Our target is RsfS from Chloroflexota, a ribosomal silencing factor that keeps the two ribosomal subunits from joining. The site combines a loop, the face of several strands and a helical stretch, with hydrophobic side chains interspersed with acidic ones.

Here is the target sequence: MEESLNANELAHTIVDLIVGKKAANVVLLDMREVTLLADYYVLCDGASKRQIDAVADELLEKLKKAGSQRAIVEGNAESGWMLVDFGSVIVHIFSPEKRAYYQLEELWKDAPIVVKIM

We begin with this 94-residue minibinder: MTEAEIANEIVDHVILPELLAQLTALFRELVANVEANGGKAPRAAVESIYDRLLRVRDGFEAVEGYADPKHVLLRFLKRQINAFEDLLREKLAQ

All the structures and binding outcomes here are computed, not measured. Each step edits the best design so far, which we call the reference.

We open with V31I and Q80N together. The binder's V31, in helix 1, rests against target E33, while its Q80, in helix 3, hydrogen-bonds to target T35 and touches L37. It seems from the prediction that this variant binds less strongly than the reference. It cannot be placed reliably on the target, and we cannot tell which edit is responsible.

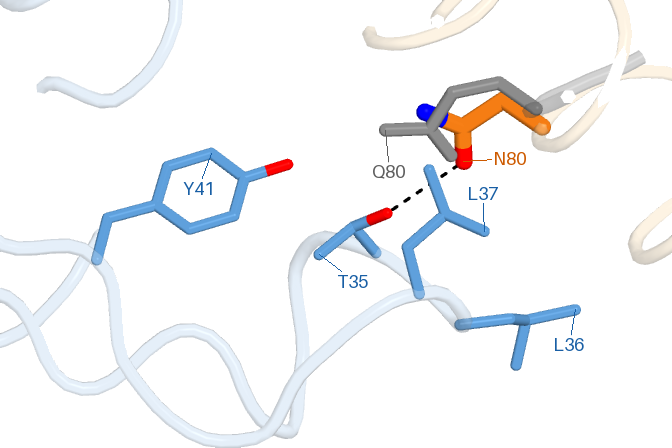
Q80N is shown with the old side chain in gray, the new one in orange, and target T35, L36, L37 and Y41 in blue. In every panel, a dashed line is a polar contact in that particular model; the description keeps to bonds found in a majority of the models.

Next is R28F, in helix 1. The arginine forms a salt bridge with target D110 and a hydrogen bond to the backbone of L107. What R28F does, basically, is sharply reduce predicted binding. The pose is uncertain, but phenylalanine can make neither polar interaction, which probably accounts for the loss.

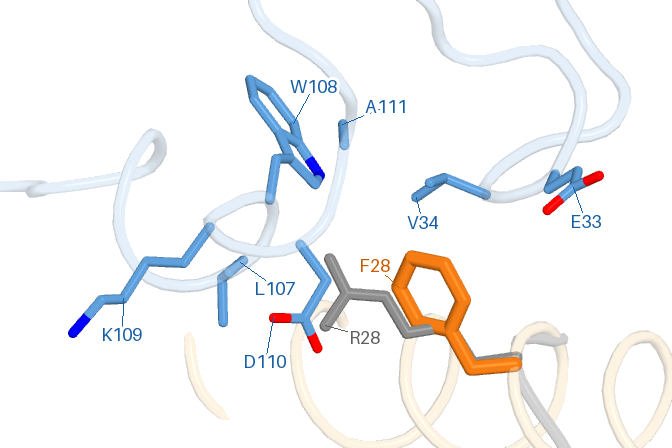
R28F is laid onto the earlier design's pose, near target V34, L107 and D110.

H13M, also in helix 1, replaces a histidine that lies against target Y101, shares a backbone hydrogen bond with it, and hydrogen-bonds to Y102. The model suggests that H13M leaves affinity higher than before, so we carry it forward. Methionine keeps both Y101 interactions and gives up the bond to Y102. Perhaps a nonpolar neighbor suits these aromatic rings better.

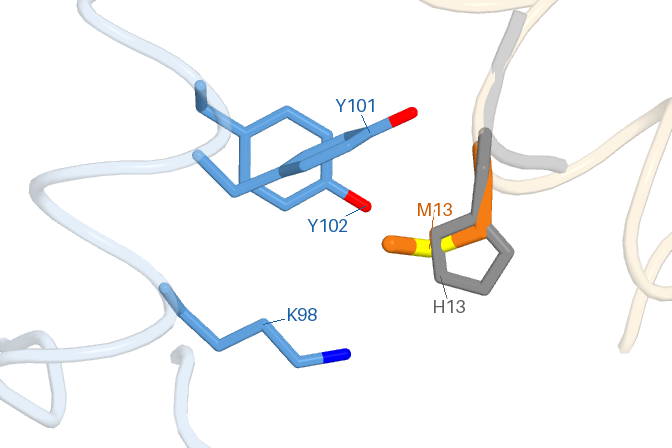
H13M appears beside target K98, Y101 and Y102.

In helix 3, F76Y adds a hydroxyl to a ring nestled against target L37, Y41 and L83. In the model, the change seems to hurt badly. No dependable pose emerges, though a plausible cause is that this hydrophobic patch lacks the room or the partner for a hydroxyl.

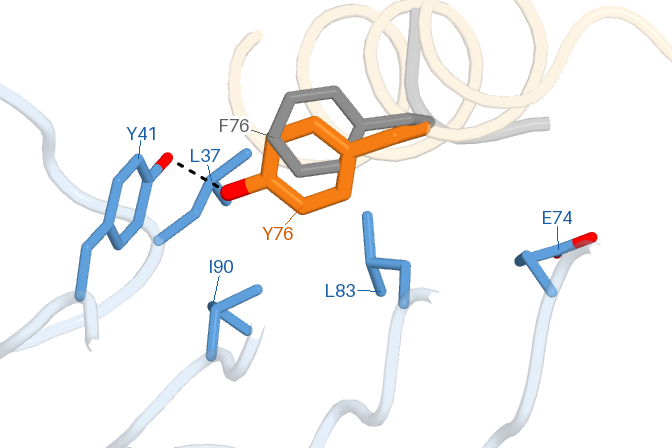
F76Y sits among target L37, Y41, L83 and I90.

E35K reverses a charge in helix 1, where the binder's glutamate lies close to the target's negatively charged E33. The binder carrying E35K is predicted to far outperform the reference, and takes its place. The lysine lies against E33 and forms a salt bridge, so repulsion has probably become attraction. Nearby, binder L30 gains target L36, binder V31 gains T35, and binder F27 shifts from E33, V34 and L36 to L37.

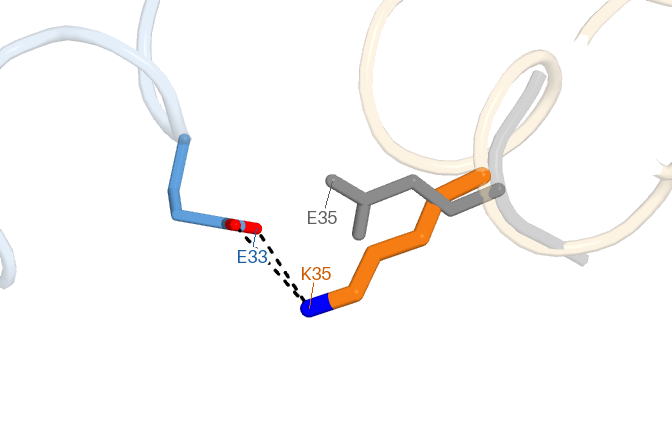
E35K faces target E33, with the old binder laid onto the new pose.

V14G removes a helix 1 side chain that only grazes target Y101. It seems that this variant, as modelled, binds less strongly than the reference. Glycine still grazes Y101, but the contact shifts we just saw at binder F27, L30 and V31 are undone. Glycine's flexibility may loosen the helix.

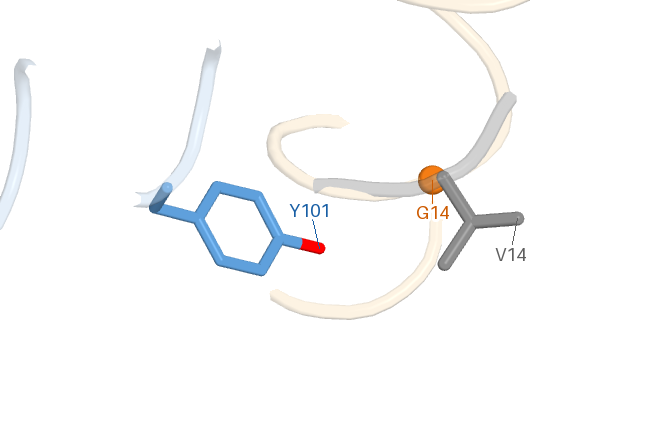
V14G is drawn next to target Y101.

Now take R79A, in helix 3. The arginine leans on target I72 and E74 and forms salt bridges with E74 and D85. What R79A does, basically, is reduce computed binding. Alanine merely brushes target L37, and binder F27, L30 and V31 again revert to their earlier contacts. The lost salt bridges may contribute, but so may that wider rearrangement.

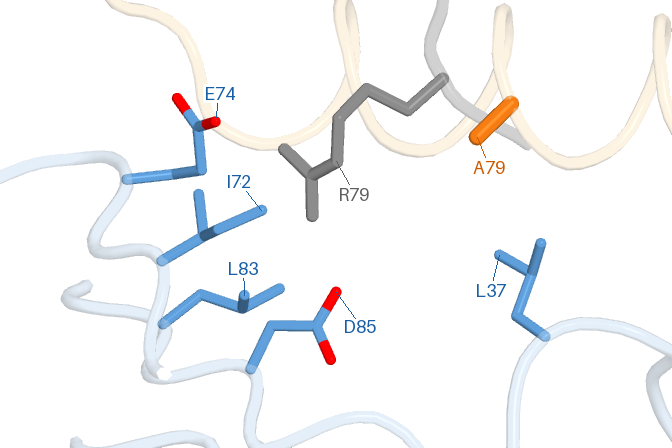
R79A is shown with target L37, I72, E74 and D85.

F27Q swaps a helix 1 ring, which touches target T35 and L37, for a polar amide. The model suggests that F27Q raises affinity, and this becomes the reference. Glutamine stays against T35, while binder F84 picks up L37. A slimmer, more polar side chain may fit more comfortably along this target loop.

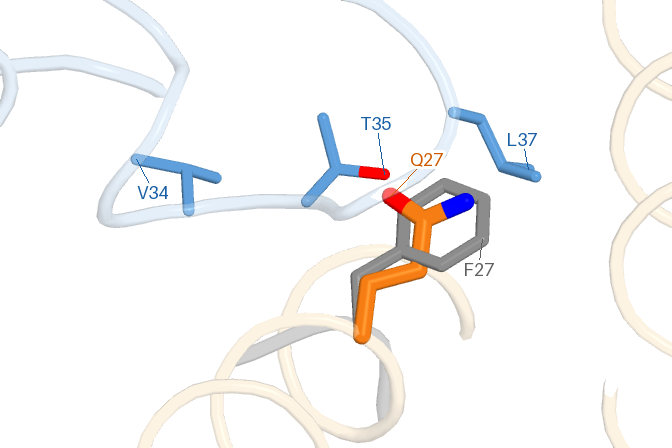
F27Q lies alongside target V34, T35 and L37.

L73V shortens a helix 3 side chain that rests on target W81. The change seems to hurt predicted binding. Valine still reaches W81, but binder H71 loses its hydrogen bond to target Y102, binder R79 leaves I72, and binder F76 trades I90 for H92. The shorter, beta-branched residue may alter how the helix seats.

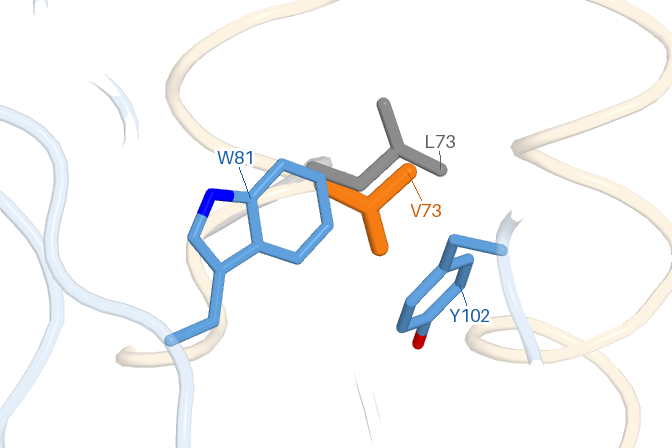
L73V appears with target W81 and Y102.

R28K keeps the positive charge at binder position 28. In the reference, the arginine bonds to target D110 and L107, touches V34, and shares a backbone-to-backbone hydrogen bond with V34. The binder carrying R28K roughly matches the reference in computed binding, so arginine stays. Lysine retains the D110 salt bridge and the V34 hydrogen bond, but loses the bond to L107. Taken with R28F, this suggests that the charge matters more than that bond.

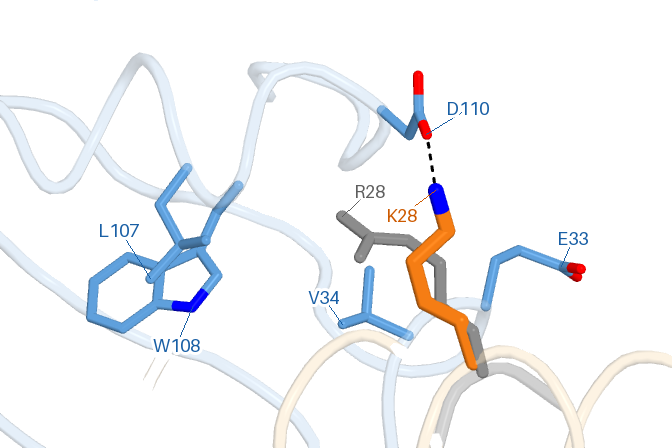
R28K is drawn with target V34, L107, W108 and D110.

D12V and M13G come together in helix 1. The aspartate only skims target Y102, and the methionine lies against Y101. It seems from the prediction that this variant binds more strongly than the reference, so we keep both edits. Valine and glycine make only glancing contact with those tyrosines, while binder H71 gains target W81 and binder L73 gains Y102. The pair may let those residues settle closer, though neither edit can take the credit alone.

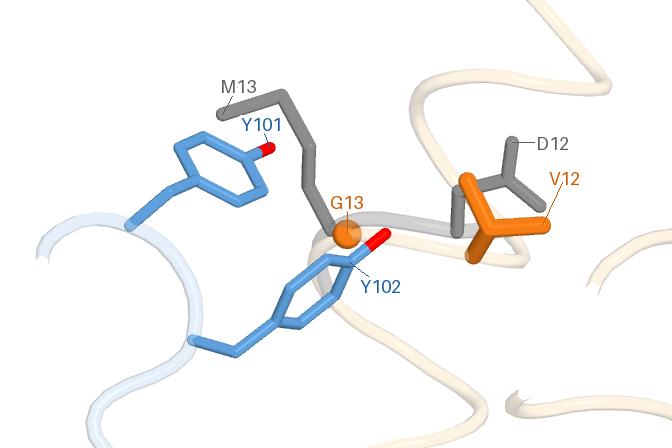
D12V and M13G are shown near target Y101 and Y102.

L20R puts a charge where a helix 1 leucine meets target L107. What L20R does, basically, is cut predicted binding steeply. Arginine touches both L104 and L107, and binder T24 also reaches L107, but binder P17 loses target Y102. The cost of burying a charge among leucines probably outweighs the added contact.

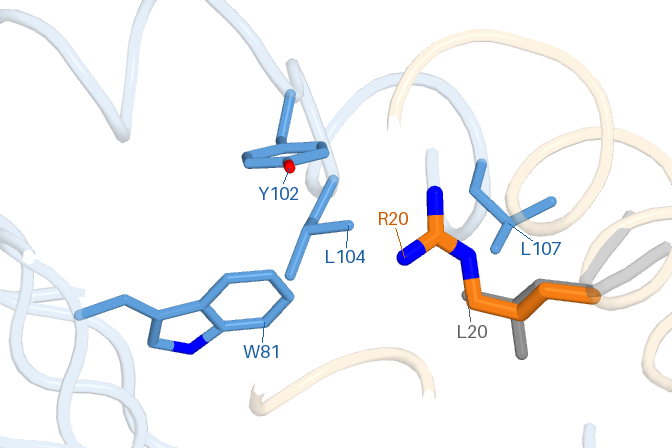
L20R sits near target W81, Y102, L104 and L107.

R79S returns us to the binder arginine that touches target I72 and pairs with E74 and D85. The model suggests that R79S leaves affinity about where it was, and the reference stands. Serine makes no lasting target contact. Elsewhere, binder H71 settles against target Y102, binder F76 gains H92, and binder V72 loses E74. The salt bridges thus look dispensable here. Alanine was tried on an earlier reference, and the contacts do not settle why it fared worse.

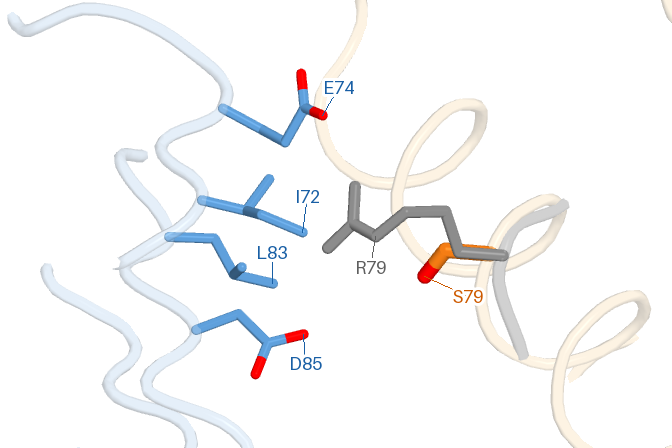
R79S appears with target I72, E74, L83 and D85.

Q27Y and A83M enlarge two binder residues, the helix 1 glutamine against target T35 and the helix 3 alanine against L37. In the model, the pair seems to hurt a great deal. Tyrosine spreads across target E33 through L36, and methionine touches L36 and L37, but binder R28 loses its hold on V34 and binder L30 leaves L36. Added bulk from either edit may crowd the loop.

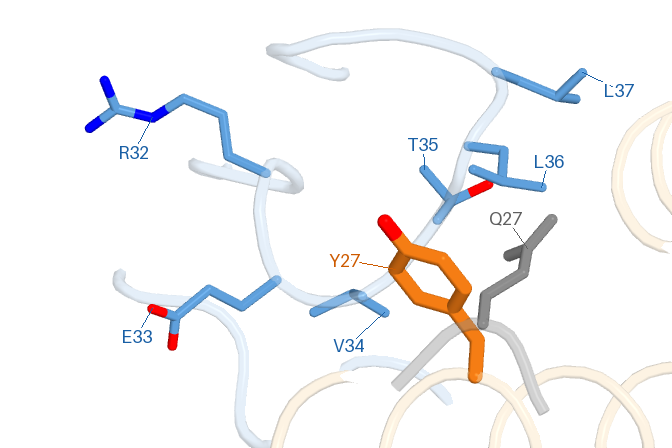
Q27Y is shown along the target loop from R32 to L37.

R79K offers a different positive side chain in place of the arginine on target I72, E74 and D85. The binder carrying R79K is predicted to perform about as well as the reference, which we retain. Lysine keeps only the D85 salt bridge. As with serine, the full set of arginine contacts appears unnecessary.

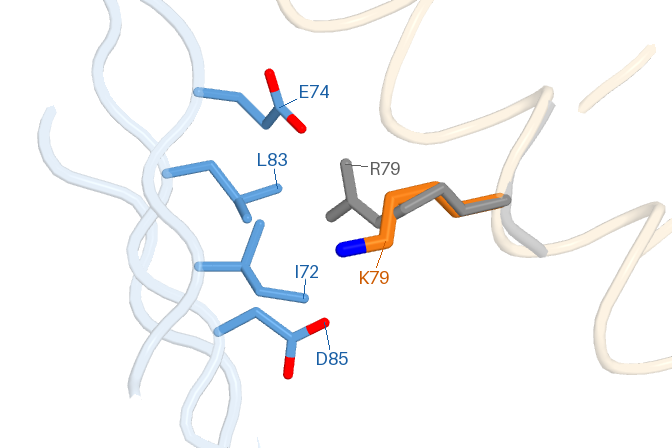
R79K is drawn beside target I72, E74, L83 and D85.

V72Y replaces a helix 3 valine tucked against target E74, W81 and L83. It seems that this variant, as modelled, binds far less strongly than the reference. Tyrosine keeps W81 and reaches Y102 but leaves E74 and L83, and binder H71 comes off W81. The ring is probably too large for the valine's niche.

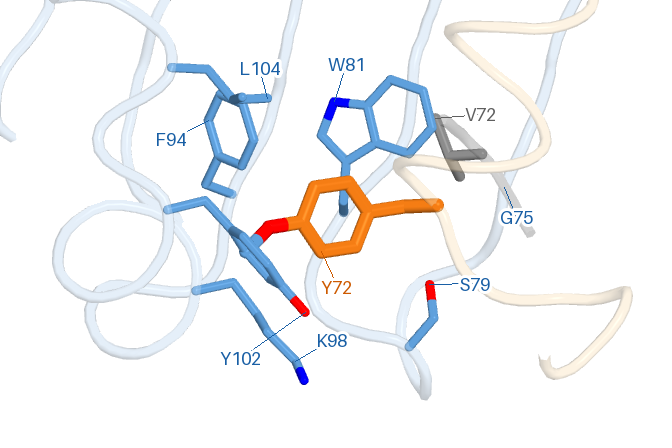
V72Y sits among target G75, W81, F94 and Y102.

V72F exchanges that same valine, on target E74, W81 and L83, for a ring without the hydroxyl. What V72F does, basically, is greatly reduce predicted binding. Phenylalanine also ends up on W81 and Y102, and binder H71 again loses W81. That points to size and shape as the likely problem for both rings.

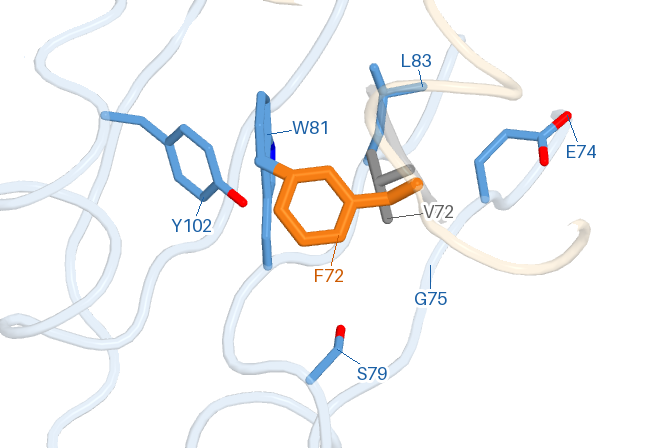
V72F appears with target E74, W81, L83 and Y102.

K35Y replaces the binder lysine that pairs with target E33. The model suggests that K35Y leaves affinity about where it was, so lysine stays. Tyrosine makes only faint contact with E33. The earlier gain at this position may therefore owe more to removing the glutamate than to making a salt bridge.

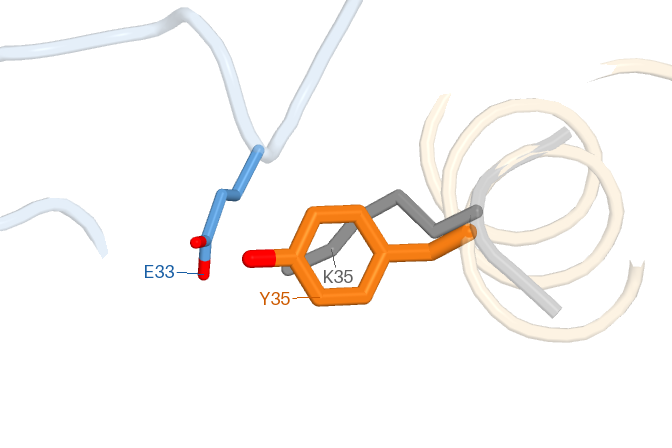
K35Y is shown opposite target E33.

R75M and F84R both lie in helix 3, where the arginine forms a salt bridge with target E74 and the phenylalanine rests on L37. Together they seem to hurt predicted binding severely. Methionine touches E74 without pairing charges, and the new arginine hydrogen-bonds to target T35 while staying on L37. Binder V72 loses target L83, and binder A83 loses L37. The missing salt bridge, the charge beside a leucine, or both could be responsible.

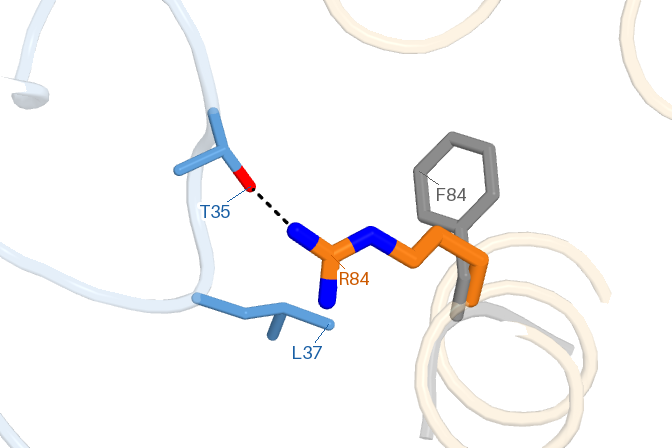
F84R is drawn with target T35 and L37.

The best design overall carries D12V, H13G, F27Q and E35K relative to the start, and is predicted to bind far better, with a confidently modelled interface.

Here is its sequence: MTEAEIANEIVVGVILPELLAQLTALQRELVANVKANGGKAPRAAVESIYDRLLRVRDGFEAVEGYADPKHVLLRFLKRQINAFEDLLREKLAQ

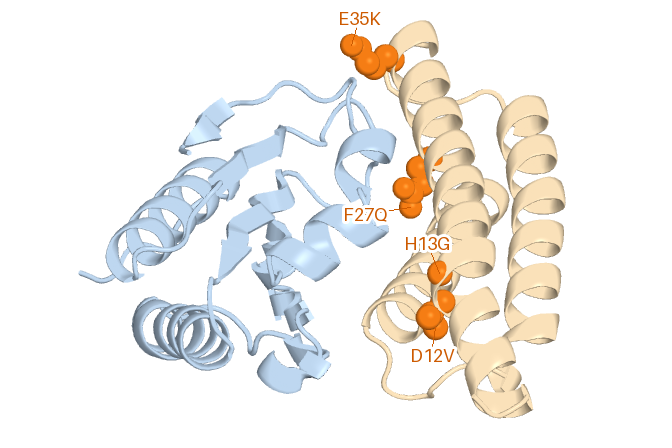
The final complex shows the target in pale blue and the binder in pale orange, with side chains that differ from the start as orange spheres.

So what does this target want from a binder? Along helix 1, the predictions favor a hydrophobic residue at 20 against target L107, and a positive one at 28, arginine or lysine, facing D110. They prefer glutamine to phenylalanine at binder position 27, beside target T35, and lysine or tyrosine to glutamate at 35, beside E33. Valine at 12 and glycine at 13 are favored as a pair.

Along helix 3, they favor a compact valine at 72 and leucine at 73 around target W81, and phenylalanine at 76 against L83 and I90. Binder R75 on target E74 and binder F84 on L37 are worth keeping, though they were only changed together. Binder position 79 is more forgiving, accepting lysine or serine, although alanine fared worse in an earlier reference.

What the predictions advise against is an aromatic ring at binder position 72, a hydroxyl on the ring at 76, arginine at 20, phenylalanine at 28, glycine at 14, and a negative charge facing target E33.